Designing a nanobody against human retroviral-like aspartic protease 1

The starting design is a nanobody (VHH) that rests all three of its CDR loops on human retroviral-like aspartic protease 1.

Target sequence: SMGKGYYLKGKIGKVPVRFLVDSGAQVSVVHPNLWEEVTDGDLDTLQPFENVVKVANGAEMKILGVWDTAVSLGKLKLKAQFLVANASAEEAIIGTDVLQDHNAILDFEHRTCTLKGKKFRLLPVGGSLEDEFDLE

Starting nanobody: EVQLLESGGGEVQPGGSLRLSCAASGFTFSRAVISWYRQAPGKQREWVSVIYFDGTAYYAESVKGRFTISRDNAKNTLYLQMSSLRAEDTAVYYCARLKYKGGELVPGSWGQGTLVTVKP

A model of the two together, with the target as the first chain:
Amino acid sequence: SMGKGYYLKGKIGKVPVRFLVDSGAQVSVVHPNLWEEVTDGDLDTLQPFENVVKVANGAEMKILGVWDTAVSLGKLKLKAQFLVANASAEEAIIGTDVLQDHNAILDFEHRTCTLKGKKFRLLPVGGSLEDEFDLE
Amino acid sequence: EVQLLESGGGEVQPGGSLRLSCAASGFTFSRAVISWYRQAPGKQREWVSVIYFDGTAYYAESVKGRFTISRDNAKNTLYLQMSSLRAEDTAVYYCARLKYKGGELVPGSWGQGTLVTVKP
């Protein structure tokens, strides 16, 4: 089914999101479909990105821009900056930019992510419902 | 509220020129992707030109070399300079603020339109 990885369960706005935690990715990314669902496709929400592939007459845009928004993990809200791009099958990827900005501690032995002093369970693909709960 | 108001339409002889304007408000114009469309009598509305926030422009094949789209972000105004006009350019011209939908840029908001008539 889904590929290997660890996820954080959260929201952007009212939209539930599974964030792939990728400490090997320098830039956090969201799929344009997620951004569209949250913003109704409003381009005003994006900062221009240099080297954006532009299209006319309905050709697919590969990179739409940079989106400053807030991520909700349980009661915790974090400011995050995402590149909005169709570069991956994943809905959302949290990379080192967001992890470092919030001083994340990843503990793969215990499968937790600590953000702002709160622990969250890292959920493997196909994990149980208990693995989805906020540990804090 | 998003508002788009076209002006500058009128009657013109074949081979003549006309400049259309679209005054915009209710959104961040400098970040918007804005387009001109037109609708000839009895026909479907068709795309004419688009301009991105950095000034990059694209044109329908039928108007390339004759029409120039431009924007003035300080005045929140979109322009269409039309030259070498032909009878087939007769249409109501609309400006449209584009939005992203399903992998495409599509009109999200429309102006009321301005009529351009090229006399035969």
């Amino acid at each position: 089914s889904m590929g290997k990885g660890y996820y954080l369960k959260g929201k952007i706005g009212k939209v539930p999101v599974r964030f792939l935690v990728d400490s090997g990715a320098q830039v956090s990314v969201v799929h344009p479909n997620l951004w569209e669902e949250v913003t109704d496709g409003d381009l005003d929400t994006l900062q221009p990105f240099e080297n954006v592939v532009k299209v006319a007459n309905g050709a697919e845009m590969k990179i739409l821009g940079v989106w400053d928004t807030a991520v909700s993990l349980g009661k915790l809200k974090l400011k995050a900056q995402f590149l909005v791009a169709n570069a991956s099958a994943e809905e959302a990827i949290i990379g080192t930019d967001v992890l470092q900005d919030h001083n994340a501690i990843l503990d793969f032995e215990h499968r937790t992510c600590t953000l702002k002093g709160k622990k969250f369970r890292l959920l493997p693909v196909g994990g149980s419902l208990e693995d989805e709960f906020d540990l804090e | 509220e998003v508002q788009l108001l076209e002006s500058g339409g009128g009657e013109v002889q074949p081979g003549g020129s006309l400049r259309l304007s679209c005054a915009a408000s209710g959104f961040t114009f400098s970040r918007a992707v804005i387009s001109w469309y037109r609708q000839a009598p009895g026909k479907q509305r068709e795309w004419v030109s688009v301009i991105y926030f950095d000034g990059t422009a694209y044109y329908a094949e039928s108007v390339k070399g004759r029409f120039t789209i431009s924007r003035d972000n300080a005045k929140n105004t979109l322009y269409l300079q039309m030259s070498s006009l032909r009878a087939e350019d007769t249409a109501v011209y609309y400006c449209a603020r584009l939005k992203y939908k399903g992998g495409e840029l599509v009109p999200g908001s429309w102006g009321q339109g301005t009529l351009v008539t090229v006399k035969p």

Residues are numbered sequentially along each chain, not by an antibody scheme. In CDR1, T28 and R31 hydrogen-bond with target D44. In CDR2, Y52, D54 and T56 gather around target K54. CDR3 pairs R97 and K99 with an acidic target stretch containing D40, D42 and D44, and lays Y100 against target W35 and its neighbours. All structures here are computational predictions, and each outcome is calculated from the modelled interface rather than measured. Each trial mutates the parent sequence, meaning the best design so far.

The first trial, K99Y in CDR3, underperforms the parent sequence by a wide margin in silico. The lysine forms a salt bridge with target D40, whereas the tyrosine variant cannot be placed on the target with confidence. A neutral aromatic ring probably cannot stand in for a flexible, positively charged side chain here. K99 stays.

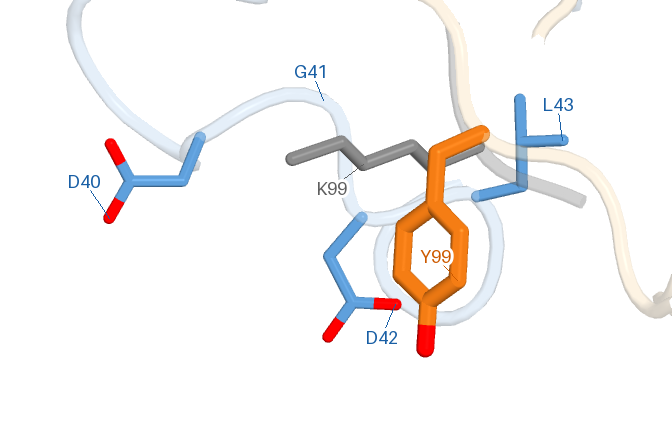
K99Y beside target D40, G41, D42 and L43, with the old side chain in gray, the new one in orange and target residues in blue. These views use one predicted model apiece and draw its polar contacts as dashes; some don't hold up in repeat predictions, and the text doesn't count them.

F53G in CDR2 has a neutral predicted effect. Removing the ring ends its contact with target P48, and binder G102 loses a backbone hydrogen bond to target E36. New contacts may compensate, including binder Y37 with target N57 and binder V50 with target A56. The mutation is not kept.

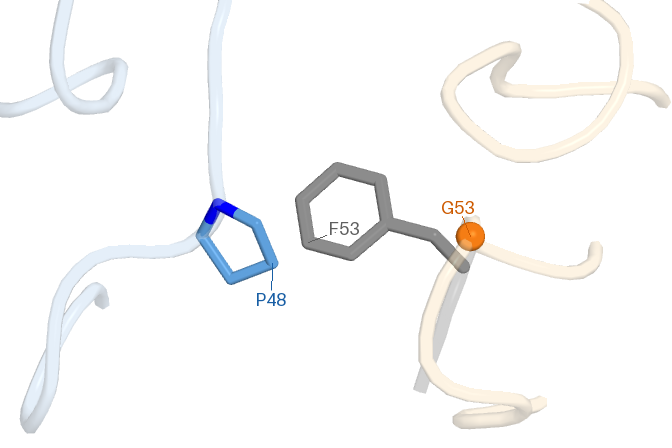
F53G shown with target P48.

For Y100F in CDR3, the predicted effect is strongly negative. The tyrosine lies against target P32, W35, E36, G41 and L64, and its backbone hydrogen-bonds to that of G41. With phenylalanine, no reliable pose emerges. Only the hydroxyl is removed, which suggests that it matters, although the contacts do not show why. Y100 is retained.

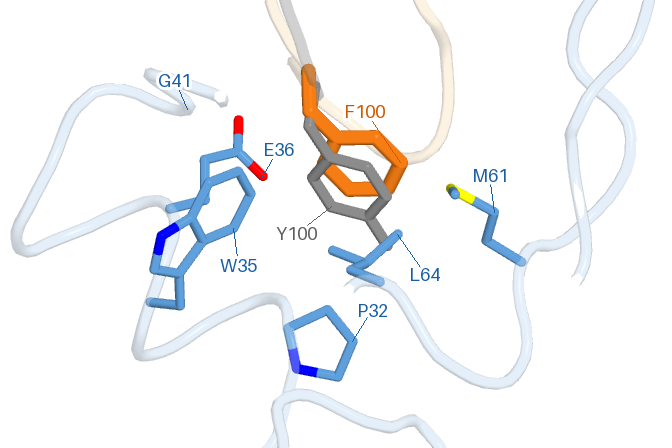
Y100F among target P32, W35, E36, G41, M61 and L64.

R97K in CDR3 outperforms the parent sequence in silico. Lysine keeps the salt bridges that arginine makes with target D42 and D44, and binder Y58 gains contact with target K54. Since the charge is unchanged, the smaller charged group may simply fit these aspartates better. R97K is carried forward.

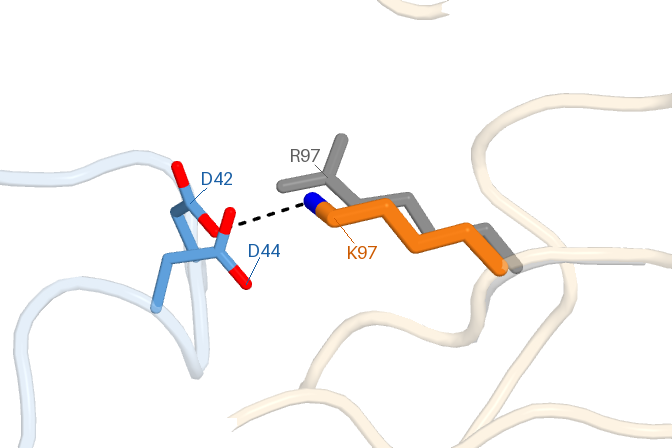
R97K with target D42 and D44.

E104T, also in CDR3, has a slightly positive predicted effect. Glutamate rests against target G58, while threonine only grazes G58 and A59. The contacts offer no clear explanation, though shedding a negative charge might help a loop that faces an acidic surface. E104T joins the parent sequence.

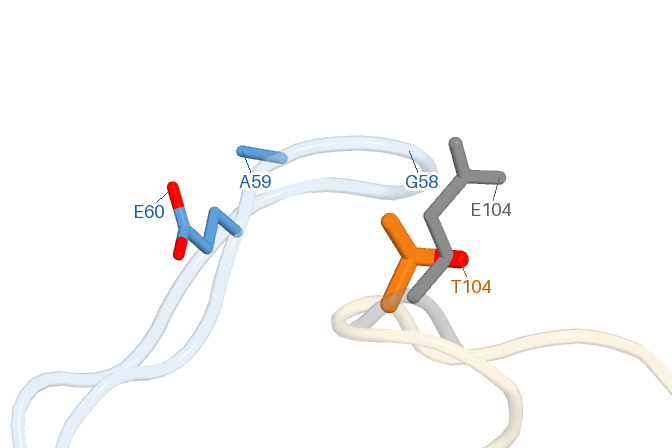
E104T near target G58, A59 and E60.

A32S in CDR1 performs about as well as the parent sequence in silico. Either side chain only brushes target D44, so the added hydroxyl seems to find little to do. Elsewhere, binder F53 gains contact with target K54, and binder Y37 loses a hydrogen bond to target N57. A32 remains.

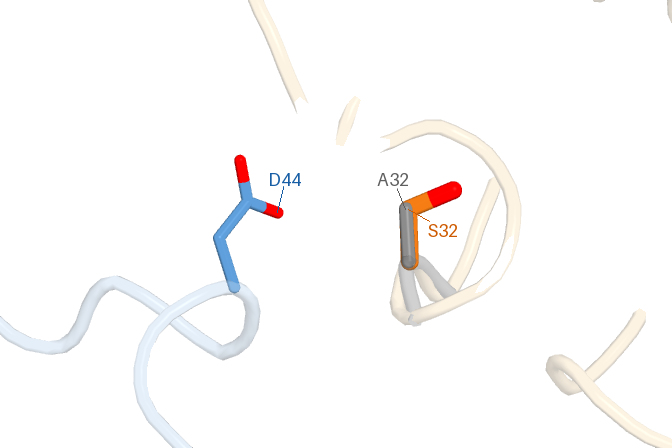
A32S next to target D44.

Y58W, at the edge of CDR2, leaves the prediction essentially unchanged. Both rings lie against target K54, V55 and A56, but tryptophan lacks the tyrosine's hydrogen bond to the K54 backbone. Gains elsewhere, such as binder R31 reaching target L46, may offset the loss. The parent sequence keeps Y58.

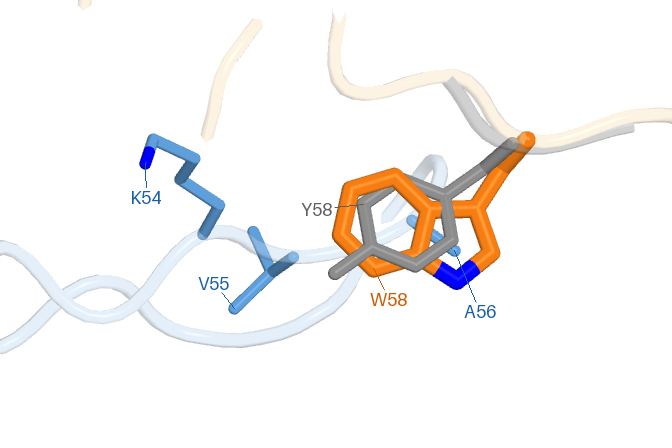
Y58W alongside target K54, V55 and A56.

Y52D in CDR2 slightly outperforms the parent sequence in silico. Tyrosine contacts target K54 and V55 and hydrogen-bonds to the V55 backbone. With aspartate the pose shifts, and the residue hydrogen-bonds instead to target N51 and the backbone of target V52 and V53. Binder V50 now meets target V53 and binder R31 reaches target L46 and Q47, while binder D54 leaves target K54 and framework contacts with target N57 disappear. A short hydrogen-bond acceptor plausibly suits this polar side chain and exposed backbone, with the lost contacts limiting the gain. Y52D is carried forward, along with its pose.

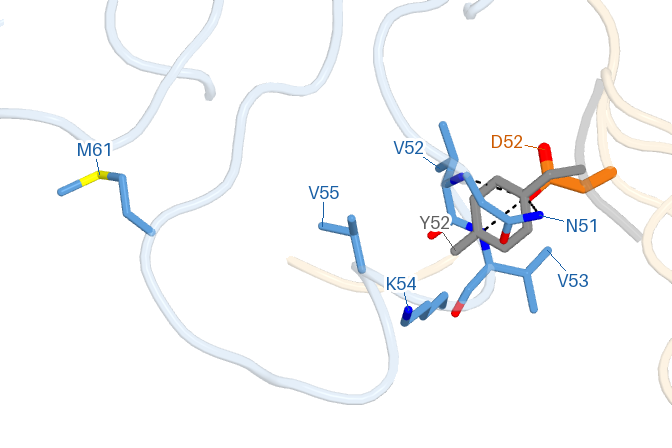
Y52D with target N51, V52, V53, K54 and V55.

The predicted effect of K99H in CDR3 is strongly negative. Lysine still pairs with target D40, and the histidine variant yields no dependable pose. Histidine is shorter and mostly uncharged at neutral pH, so this result and K99Y both point to a need for positive charge with reach. K99 stays.

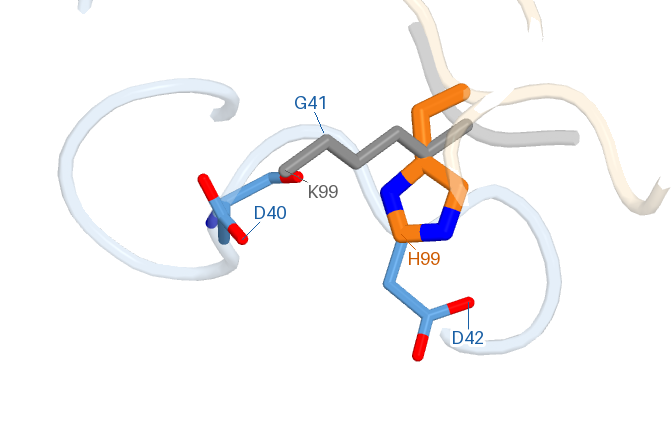
K99H beside target D40, G41 and D42.

L105P in CDR3 underperforms severely in silico. In the current pose, leucine sits against hydrophobic target residues V52, V53 and A56; with proline, the complex cannot be modelled confidently. Proline both removes the branched side chain and restricts the backbone, and either could be responsible. The leucine is kept.

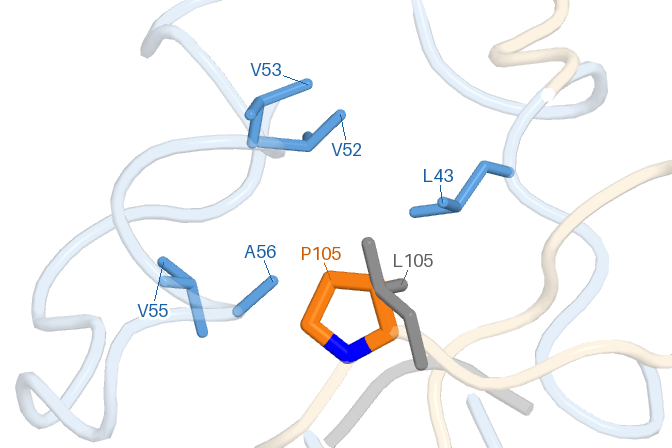
L105P among target L43, V52, V53, V55 and A56.

D54S in CDR2 has a negative predicted effect. Aspartate hydrogen-bonds to target N51, but serine makes no lasting contact. Binder D52 also stops packing against N51, and binder R31 leaves target L46 and Q47. Serine may be too short, or too weak an acceptor, to sustain this polar network. D54 remains.

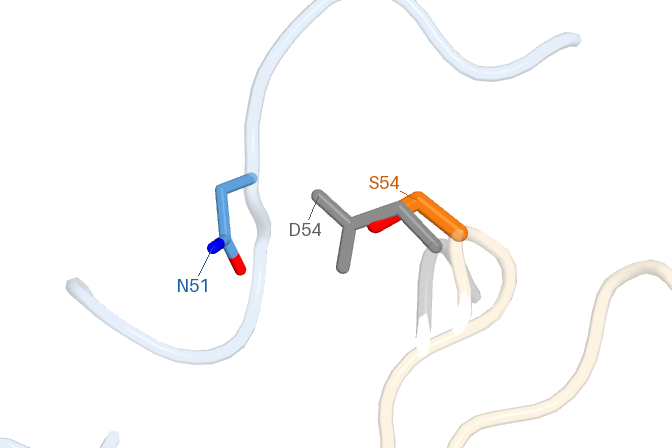
D54S shown with target N51.

Y58K underperforms the parent sequence in silico. The tyrosine now hydrogen-bonds to target N51 and lies against V53. Lysine touches target V53 and V55 but lacks that hydrogen bond, and binder V50 loses contact with V53. A rigid ring with a polar tip appears to serve this surface better than a flexible, charged chain. The mutation is dropped.

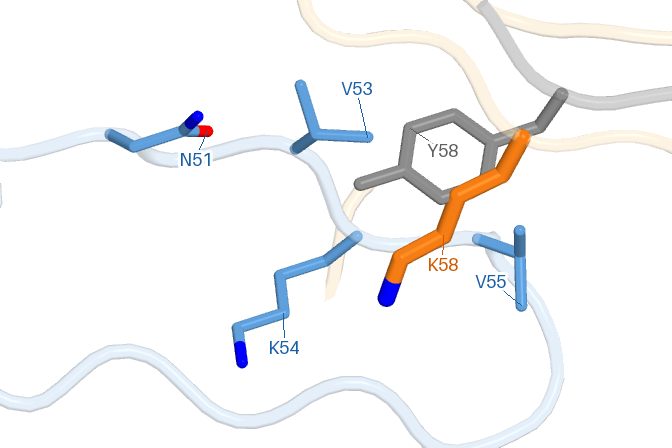
Y58K near target N51, V53, K54 and V55.

F53T in CDR2 makes no appreciable difference in silico. Phenylalanine contacts target P48 and V52, while threonine keeps only P48, and binder V33 and D52 take up contact with target V52. Together with F53G in the earlier pose, this suggests that the ring is dispensable. With nothing gained, F53 stays.

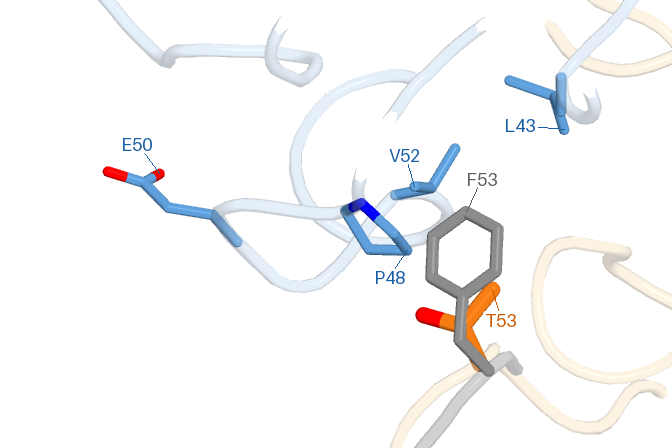
F53T with target L43, P48, E50 and V52.

For D54T, the predicted effect is negative. Like serine, threonine loses the hydrogen bond to target N51 and finds no stable partner. Binder D52 also loses its hydrogen bond and packing with N51. Neither small hydroxyl residue replaces aspartate, which suggests that its carboxylate helps organise the loop around N51. D54 is retained.

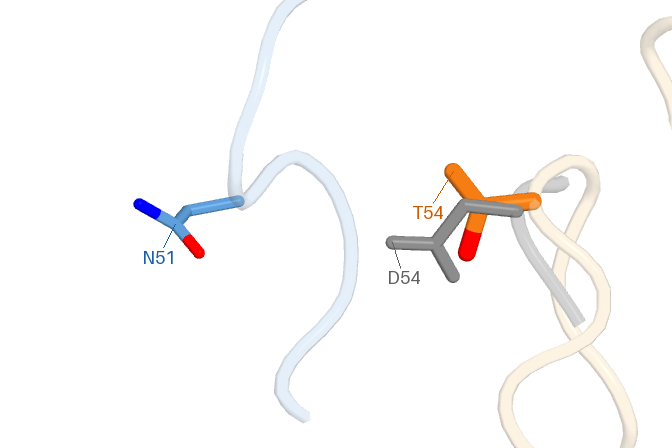
D54T next to target N51.

Y58T underperforms in silico. The tyrosine's contacts with target N51 and V53 give way to a hydrogen bond between threonine and the target V55 backbone. The pose shifts, separating binder V50 from target V53 and breaking the hydrogen bond from binder D52 to N51. Since lysine also falls short and tryptophan is tolerated, albeit in the earlier pose, this position seems to prefer an aromatic ring. Y58 stays.

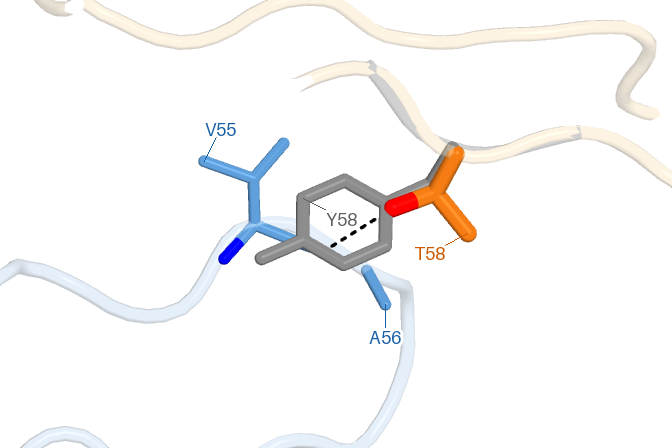
Y58T with target V55 and A56, the old binder laid onto the new pose.

The best design overall carries Y52D/R97K/E104T. It far outperforms the starting design in silico, and its interface is predicted with moderate confidence.

Final nanobody: EVQLLESGGGEVQPGGSLRLSCAASGFTFSRAVISWYRQAPGKQREWVSVIDFDGTAYYAESVKGRFTISRDNAKNTLYLQMSSLRAEDTAVYYCAKLKYKGGTLVPGSWGQGTLVTVKP

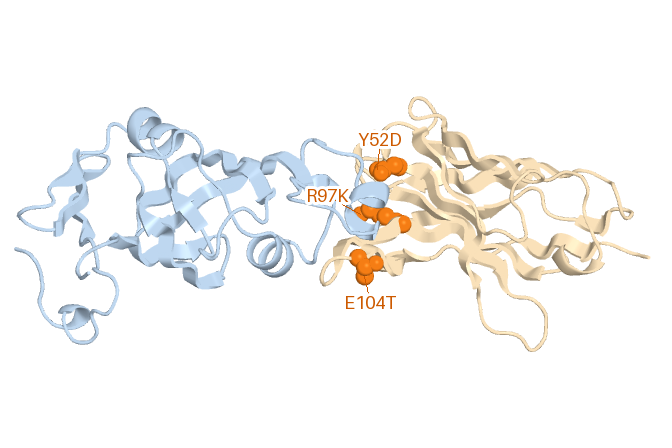
The whole final complex, with the target in pale blue, the binder in pale orange and the side chains that differ from the start as orange spheres.

Against this target, the predictions favor a CDR3 that meets target D40, D42 and D44 with lysines at binder positions 97 and 99. They also favor tyrosine at 100, against target W35, G41 and L64, and leucine at 105, against target V52, V53 and A56, although only proline is tried in its place. In CDR2, they favor aspartates at 52 and 54 to hydrogen-bond with target N51, and an aromatic residue at 58, where tyrosine reaches both N51 and V53. CDR1 contributes T28 and R31 at target D44, though neither is tested by mutation.

Binder positions 32 and 53 tolerate the substitutions tried, and 104 slightly prefers threonine to glutamate. The changes to avoid, by these predictions, are replacing the charge at 99 with a ring, removing the hydroxyl at 100, putting proline at 105, exchanging the carboxylate at 54 for a small hydroxyl side chain, and giving up the ring at 58.